The surface this binder covers, on a Ni/Fe hydrogenase protein from Bacteroidota, combines a loop bearing two phenylalanines with neighboring helices that present aliphatic side chains, acidic groups and a tyrosine. The binder is a helical miniprotein of 63 residues.

Target sequence: MEILLTKKLDNILIIGIGNNTRQDDGLGWSFLDALEKEGFNSHNLLYKYQLMVEDAEIISNYETVIFVDAYKKSLKNGFLFEKLNPALKFEFSTHSVPPSQLLCLCKDIYEKTPNAFVLKIEGFKWEYQINLSAKAKQNLENALTKIKALNSKGGEN

Starting binder: GLTQNQMGFFNAMRIFLVSVREGRTDKKALKFMKKLADKDPWVMKIYDELVKDPRKFLPFLNQ

In silico complex, binder last:
């Protein structure tokens, strides 16, 4: 039985965060590249160097949002996928904004509470280089397999 | 430091000003700013000036 990707992902936004010129800091973008190669709609994929307050309006248009980013510390299986809740208090910054602050703004300004998740993928090397390290590439593939399994099983990712 | 009300206002102000720079008007950000300004006379002064001439405030985005 074939699963209809557009139906399952119509209301999902996946945001890849990072800098692909710094080796494993490109993991978020590489995750999106892999999804695009598998036929995911570019409307559901957003590449960001960093999150900004105005991204709150963008995410308000989606039922589910997944923030994908490299992680510098050890993770049991090389990645961690977890629920993200809105921050309880505003923080003010003229720089990048944490995902939880973005959800807070989304809730208070746009009256929307997307189902939000963080996908952390363990990276190892941060040199001025485009290609992922071999270990980071393996973690990326394992994270992809997990996310695709959740999408197939639930039919709501 | 800023109060929670003031932080919310300035965060919404940045969102609104980005919309102005893009040739749009984010009415929900503007409405939220007004709600917070009603609670704080200092913020209300800023809100009133912002509404009169939003483009005057675009340099705020460079912070």
């Amino acid at each position: 039985m074939e699963i209809l990707l557009t139906k399952k992902l119509d209301n999902i936004l996946i945001i890849g965060i990072g800098n692909n010129t710094r080796q494993d800091d490109g993991l978020g973008w590489s995750f999106l590249d892999a999804l695009e190669k598998e036929g995911f709609n570019s409307h559901n994929l957003l590449y960001k160097y960093q999150l900004m307050v105005e991204d709150a309006e963008i995410i308000s248009n989606y039922e589910t949002v997944i923030f994908v980013d490299a992680y510098k510390k050890s993770l049991k299986n090389g990645f961690l996928f977890e629920k993200l809740n809105p921050a309880l208090k505003f923080e003010f910054s003229t720089h990048s904004v944490p995902p939880s602050q973005l959800l807070c703004l989304c809730k208070d300004i746009y009256e929307k509470t997307p189902n939000a998740f963080v996908l952390k993928i363990e990276g190892f090397k941060w040199e001025y280089q485009i290609n992922l390290s071999a270990k980071a590439k393996q973690n990326l593939e394992n994270a992809l397999t997990k996310i695709k399994a959740l999408n197939s099983k639930g039919g709501e990712n | 430091g800023l109060t929670q009300n003031q932080m919310g206002f300035f965060n919404a102000m940045r969102i609104f000003l980005v919309s102005v720079r893009e040739g749009r008007t984010d009415k929900k950000a503007l409405k939220f700013m007004k709600k917070l300004a009603d609670k704080d006379p200092w913020v209300m002064k800023i809100y009133d000036e912002l509404v009169k001439d939003p483009r005057k405030f675009l340099p705020f985005l460079n912070q």

All structures and binding outcomes here were computed, not measured. Each mutant was built on the current lead, at first the starting binder, and compared with it. Edited residues always belong to the binder.

The first mutant was Val18→Gly/Lys28→Arg/Ala29→Tyr. Val18, in helix 1, rested against the target's Glu54; in helix 2, Lys28 lay along target Tyr110 and Ala29 grazed target Ile109. The prediction was that this mutant bound far worse. It could not be placed reliably on the target, so its contacts are unknown. Glycine may have loosened the helix, or tyrosine crowded the interface.

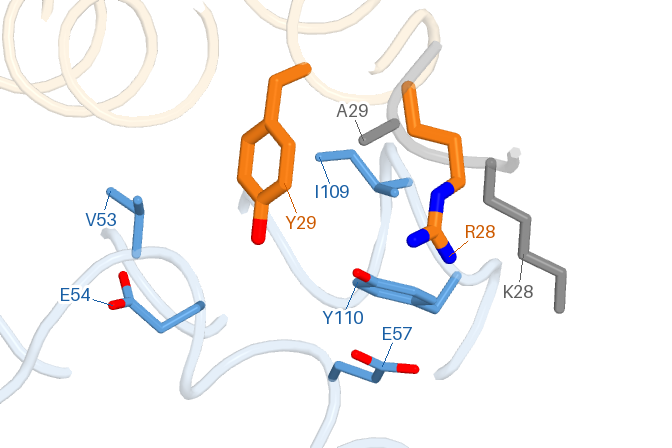
Ala29→Tyr and Lys28→Arg near target Ile109 and Tyr110, with old side chains gray, new ones orange and target residues blue. The close-ups each come from a single predicted structure, whose polar contacts are dashed; the text follows the consensus of the predictions, so the two can differ.

Asn11→Asp/Ala12→Ser/Arg14→Lys altered the middle of helix 1. Asn11 hydrogen-bonded to the target's Glu91 backbone and touched its Leu105, Ala12 brushed target Ile109, and Arg14 met target Val53 and Thr94. The modelled complex was much less tight than the current lead's, with no dependable binding geometry. Aspartate lacks asparagine's hydrogen-bond donor and would put a charge near leucine, both possible costs.

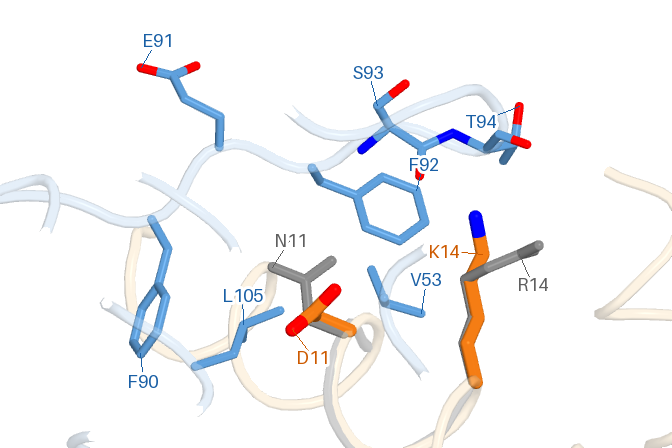
Asn11→Asp and Arg14→Lys laid onto the earlier pose, near target Val53, Glu91, Thr94 and Leu105.

Gln4→His/Ala12→Ile enlarged Ala12 and replaced a helix 1 glutamine that leaned on the target's Lys89 and hydrogen-bonded to its Phe90 backbone. Computed binding was sharply down, and the binder's position became uncertain. Histidine may not reproduce glutamine's reach, and isoleucine may need more room than alanine left.

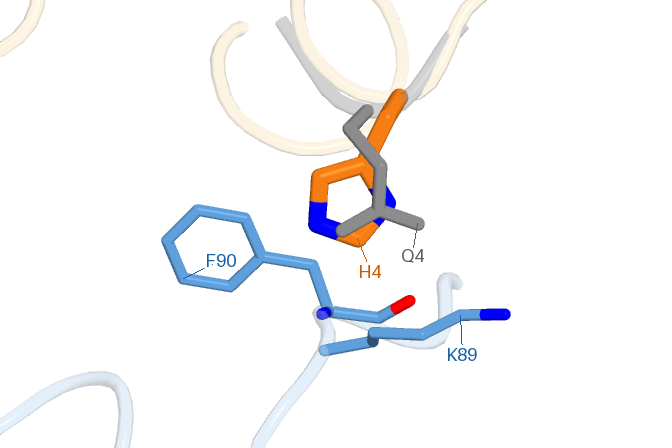
Gln4→His laid onto the earlier pose, beside target Lys89 and Phe90.

In Phe10→Leu/Ile15→Val/Asp26→Tyr, the old helix 1 residues touched target Phe92 and Val53, respectively, while the loop residue Asp26 lay against target Tyr110 and hydrogen-bonded to it. This binder was expected to grip far worse. No trustworthy pose emerged; shrinking two hydrophobic side chains while removing a carboxylate could have weakened several attachments together.

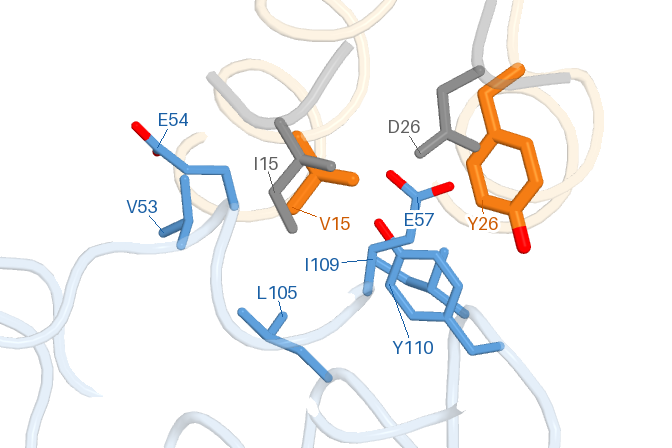
Ile15→Val and Asp26→Tyr near target Val53, Leu105 and Tyr110.

Met7→Ile/Ile15→Met exchanged two hydrophobic side chains in helix 1. Met7 lay across the target's Phe90, Glu91 and Phe92, and Ile15 met its Val53. With these edits, predicted binding was much poorer. The model settled on no clear arrangement, leaving the cause open, although equally oily side chains can differ considerably in shape.

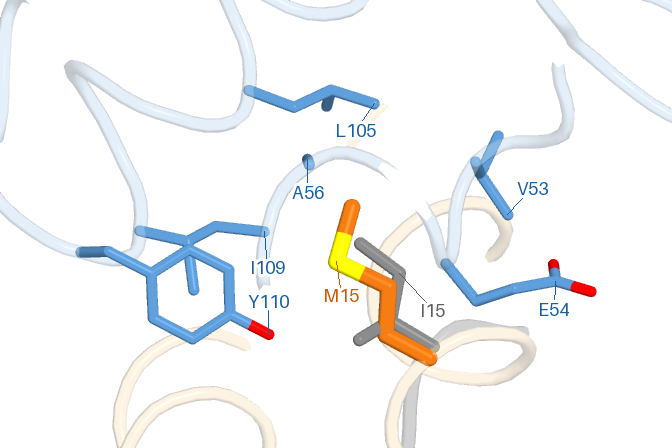
Ile15→Met near target Val53, Leu105 and Ile109.

Ala29→Leu/Gln63→Asn changed the alanine near target Ile109 and the binder's last residue, whose backbone hydrogen-bonded to target Thr94. The complex was predicted to hold far less tightly, and its geometry was unresolved. Since asparagine keeps the same backbone, crowding at position 29 seems the likelier cause, as it may have been with tyrosine.

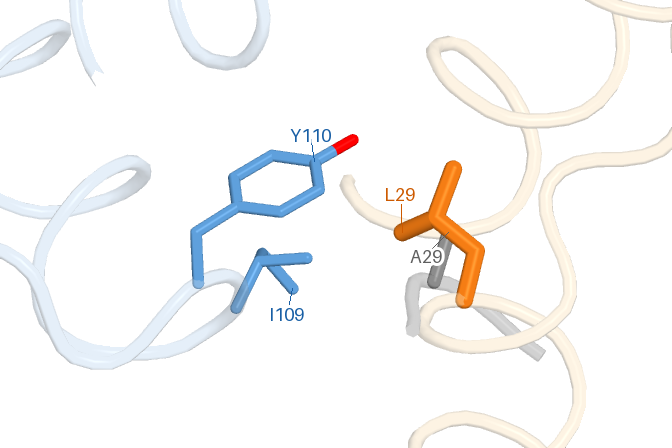
Ala29→Leu beside target Ile109 and Tyr110.

Gln4→Ile/Phe10→Tyr replaced the binder's hydrogen-bond partner for target Phe90 and added a hydroxyl to the ring touching target Phe92. The computed call was that binding went down. Ile4 only skimmed Phe90, and Tyr10 made no lasting contact. The binder's Met7 also left Phe90, and its Gln63 lost the bond to Thr94. A new salt bridge from binder Arg14 to target Glu54 apparently could not offset these losses.

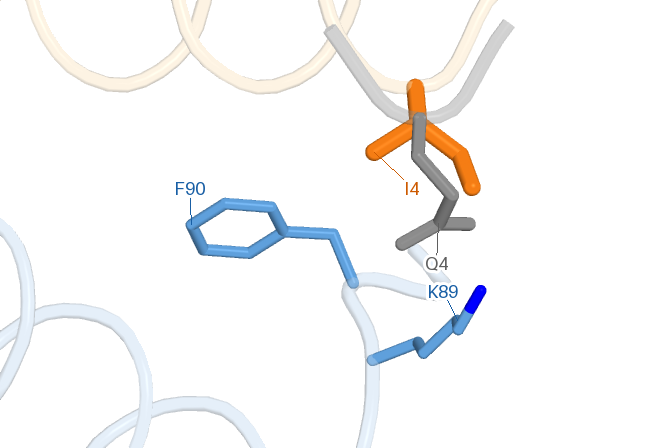
Gln4→Ile beside target Lys89 and Phe90.

Ile15→Arg/Asp26→Asn put a charge where the binder met target Val53 and removed one where it bonded to target Tyr110. The modelled grip was far weaker, with no credible placement. Arginine probably suits a hydrophobic contact poorly, and asparagine generally accepts hydrogen bonds less strongly than aspartate.

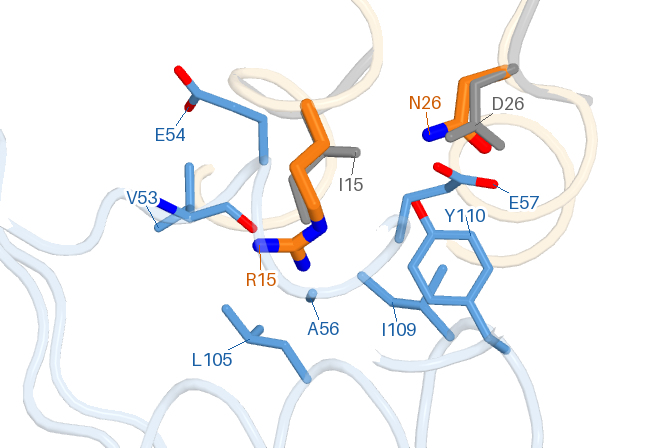
Ile15→Arg and Asp26→Asn laid onto the earlier pose, near target Val53, Glu54 and Tyr110.

Met7→Ile/Arg14→Lys/Pro59→Gly combined edits at the methionine on the target's Phe90–Phe92 stretch, the arginine against its Val53 and Thr94, and a helix 4 proline without regular target contact. This mutant was predicted to bind better and became the current lead. Ile7 kept methionine's partners, Lys14 kept only Val53, and Gly59 stayed clear. Binder Phe10 eased away from Phe92, and Gln63 lost its bond to Thr94. These contacts do not explain the gain, and no single edit can be credited. Still, Ile7 and Lys14 were tolerated here, which casts suspicion on the edits that accompanied them earlier.

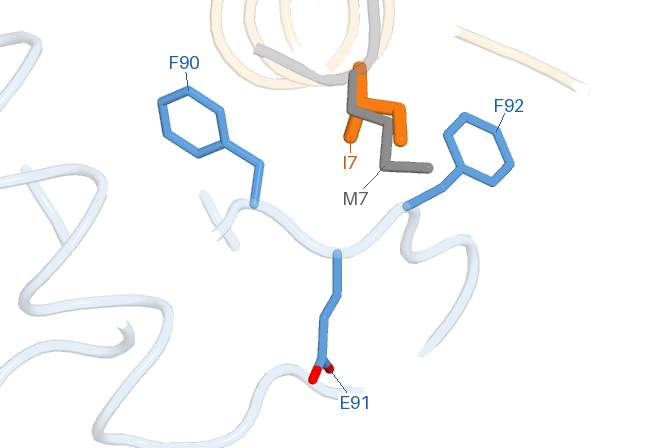
Met7→Ile against target Phe90, Glu91 and Phe92.

Asp26→Gly/Lys28→Glu changed both binder residues touching target Tyr110. The computed complex was far weaker than the new lead's, and the binder found no definite seat. Glycine cannot make the side-chain hydrogen bond, and glutamate may be unwelcome on an already acidic surface.

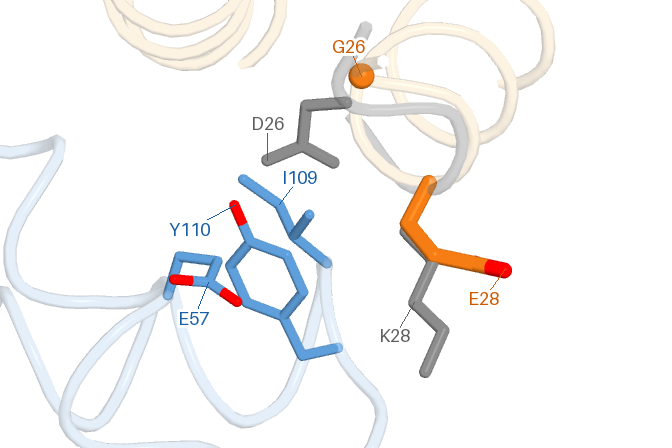
Lys28→Glu and Asp26→Gly laid onto the earlier pose, near target Glu57, Ile109 and Tyr110.

Gln4→Trp/Phe10→Asn/Ala12→Val replaced the glutamine bonded to target Phe90 and two residues lightly touching target Phe92 and Ile109. Predicted binding fell steeply, leaving no reliable view of the interface. A bulky ring in place of the amide, a lost aromatic group and a branched side chain at position 12 could each have contributed.

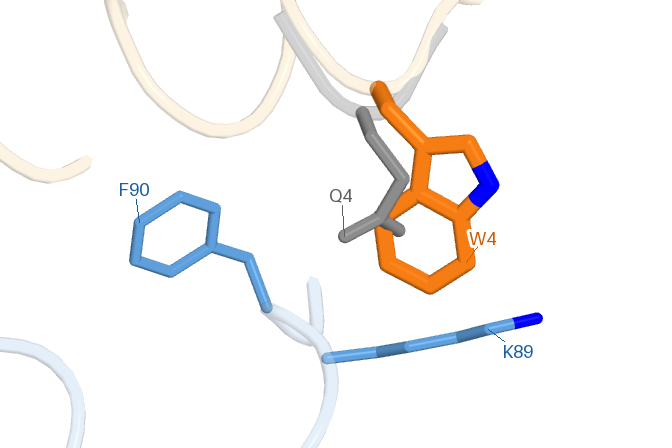
Gln4→Trp laid onto the earlier pose, beside target Lys89 and Phe90.

Ala12→His/Val18→Thr/Asp26→Glu altered the binder's contacts with target Ile109, Glu54 and Tyr110, respectively. With these edits, the expected grip was much worse and the pose doubtful. Threonine keeps valine's shape and glutamate keeps aspartate's charge, but the added polarity, the longer reach or histidine's bulk may have spoiled the fit.

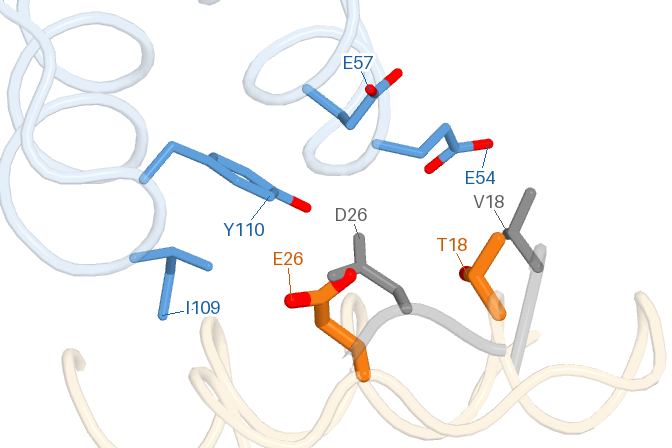
Asp26→Glu and Val18→Thr near target Glu54, Glu57 and Tyr110.

Ala12→Tyr/Lys14→Glu enlarged the alanine beside target Ile109 and reversed the charge of the lysine on target Val53. The model suggested far poorer binding and offered no convincing complex. Glu14 might be repelled by the target's Glu54. Every replacement of Ala12, from serine to tyrosine, had now accompanied a large predicted loss, hinting at limited room, though none was tested alone.

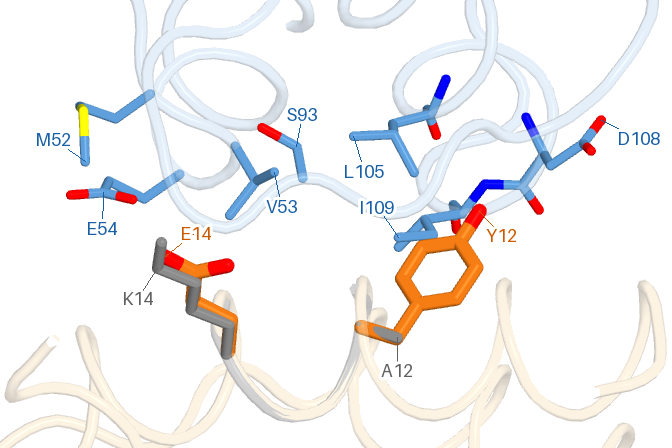
Lys14→Glu and Ala12→Tyr laid onto the earlier pose, near target Val53, Glu54 and Ile109.

Gly8→Pro/Lys14→Ser/Lys28→Leu changed a helix 1 glycine that just reached target Phe90, along with the lysines on target Val53 and Tyr110. This complex was computed to be less tight than the current lead's. Pro8 pressed against Phe90 and Leu28 kept Tyr110, but Ser14 only grazed Val53 and Thr94. Binder Phe10 and Phe60 gained contact with Phe92, and Ala12 with Ile109, while binder Phe32 lost Phe90. The added contacts perhaps failed to repay a proline-strained helix or the shortened side chain at position 14.

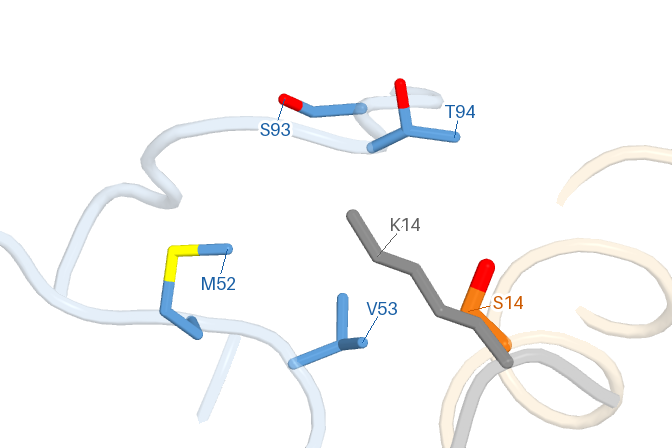
Lys14→Ser near target Val53 and Thr94.

Leu2→Gln/Gln4→Leu swapped two residues near the binder's N-terminus. Leu2, in a loop, rested on target Phe92, while Gln4 held target Lys89 and the Phe90 backbone. The prediction put binding far down. Neither new residue kept a steady contact. The composition was unchanged, but the swap seems to have put an amide where a ring needed covering and a hydrocarbon where the backbone needed a polar partner.

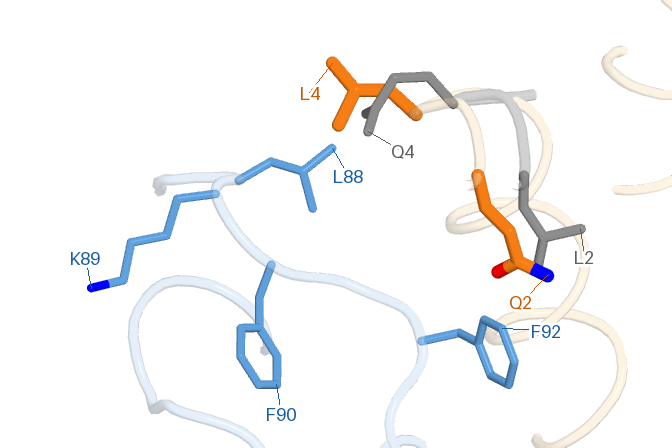
Gln4→Leu and Leu2→Gln near target Lys89, Phe90 and Phe92.

Asn11→Leu/Phe57→His replaced the asparagine hydrogen-bonded to the target's Glu91 backbone and a helix 4 phenylalanine with no persistent target contact. The mutant was modelled as gripping better and became the current lead. Leu11 gave up the hydrogen bond but nestled among target Phe90, Phe92 and Leu105, while His57 remained off the interface. Filling that hydrophobic site is a plausible explanation, although an indirect effect of His57 cannot be excluded.

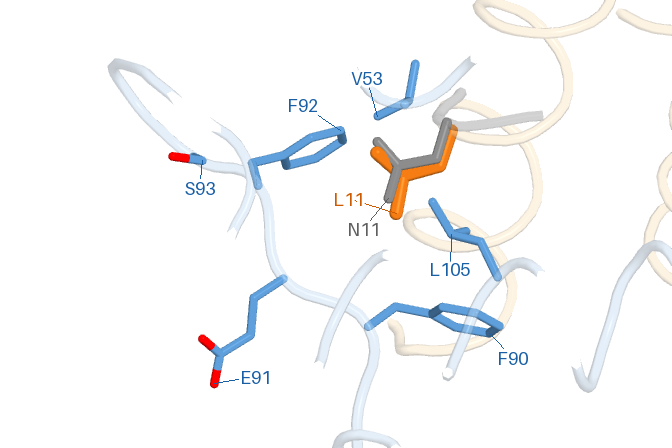
Asn11→Leu among target Phe90, Phe92 and Leu105.

Gln4→Ala/Asp26→Leu removed the side chains hydrogen-bonded to the target's Phe90 backbone and its Tyr110. Expected binding was far worse, and the binder could no longer be positioned with confidence. Neither replacement has a polar side chain, so the interface may have lost two anchors at once.

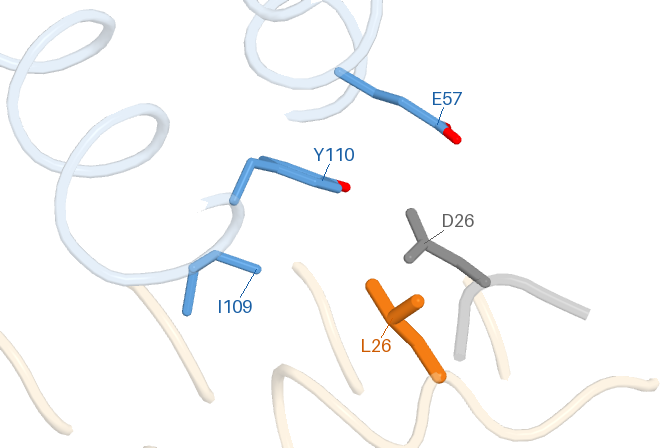
Asp26→Leu near target Ile109 and Tyr110.

Leu11→Phe/Asp26→Glu/Lys27→Gln enlarged the leucine among target Phe90, Phe92 and Leu105, lengthened the aspartate bonded to target Tyr110, and changed a helix 2 lysine with no consistent target partner. The complex was predicted to be much less tight than the current lead's. Phe11 kept Phe90 and Leu105 but traded Phe92 for Val53. Glu26 touched Tyr110 without the hydrogen bond, and Gln27 found no partner. Binder Ile7 also lost Glu91, and binder Phe32 lost Phe90. The larger ring may have shifted the binder, and glutamate may have been too long to bond.

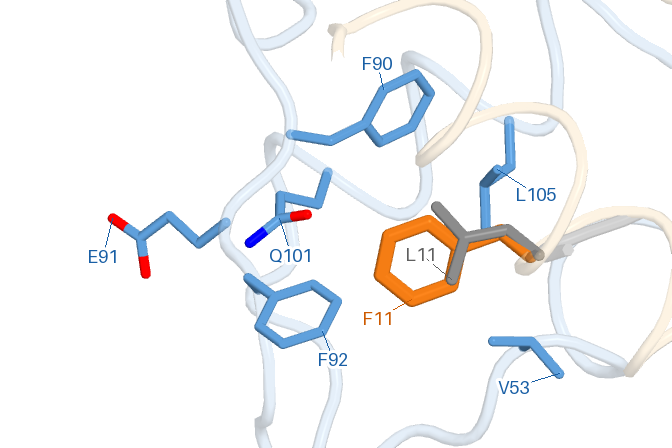
Leu11→Phe among target Val53, Phe90, Phe92 and Leu105.

The best design overall therefore carried Met7→Ile/Asn11→Leu/Arg14→Lys/Phe57→His/Pro59→Gly. It was predicted to bind far better than the starting binder, with a confidently modelled interface.

Final binder: GLTQNQIGFFLAMKIFLVSVREGRTDKKALKFMKKLADKDPWVMKIYDELVKDPRKHLGFLNQ

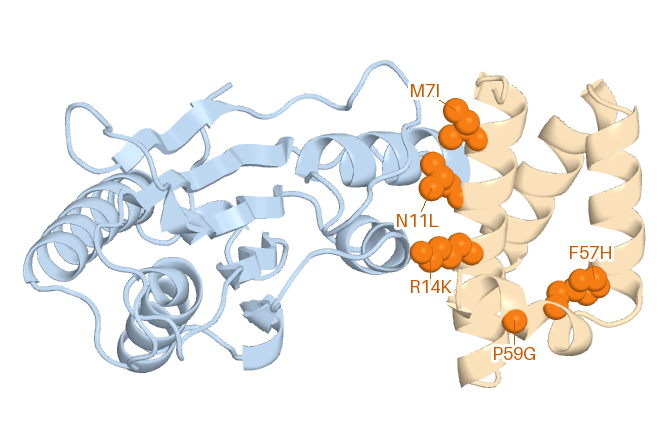
The whole final complex, with the target pale blue, the binder pale orange and side chains that differ from the start as orange spheres.

For this target, the predictions favor hydrophobic cover over its Phe90 and Phe92, supplied by the binder's Leu2, Ile7, Phe10, Leu11 and Phe32. Leucine at position 11 also reaches target Leu105, and Phe32 extends to target Asp108 and Ile109. On the target's helices, the favored arrangement has binder Lys14 and Ile15 against Val53, Val18 against Glu54, and Lys28 along Tyr110. Two polar side chains appear worth keeping: Gln4 for the target's Phe90 backbone and Asp26 for its Tyr110. Every mutant that replaced either was predicted to bind worse.

The predictions argue against enlarging Ala12 or Ala29, introducing acids at positions 11, 14 or 28, replacing Ile15, or growing Leu11 into phenylalanine. Because edits always came in groups, each of these preferences remains an inference.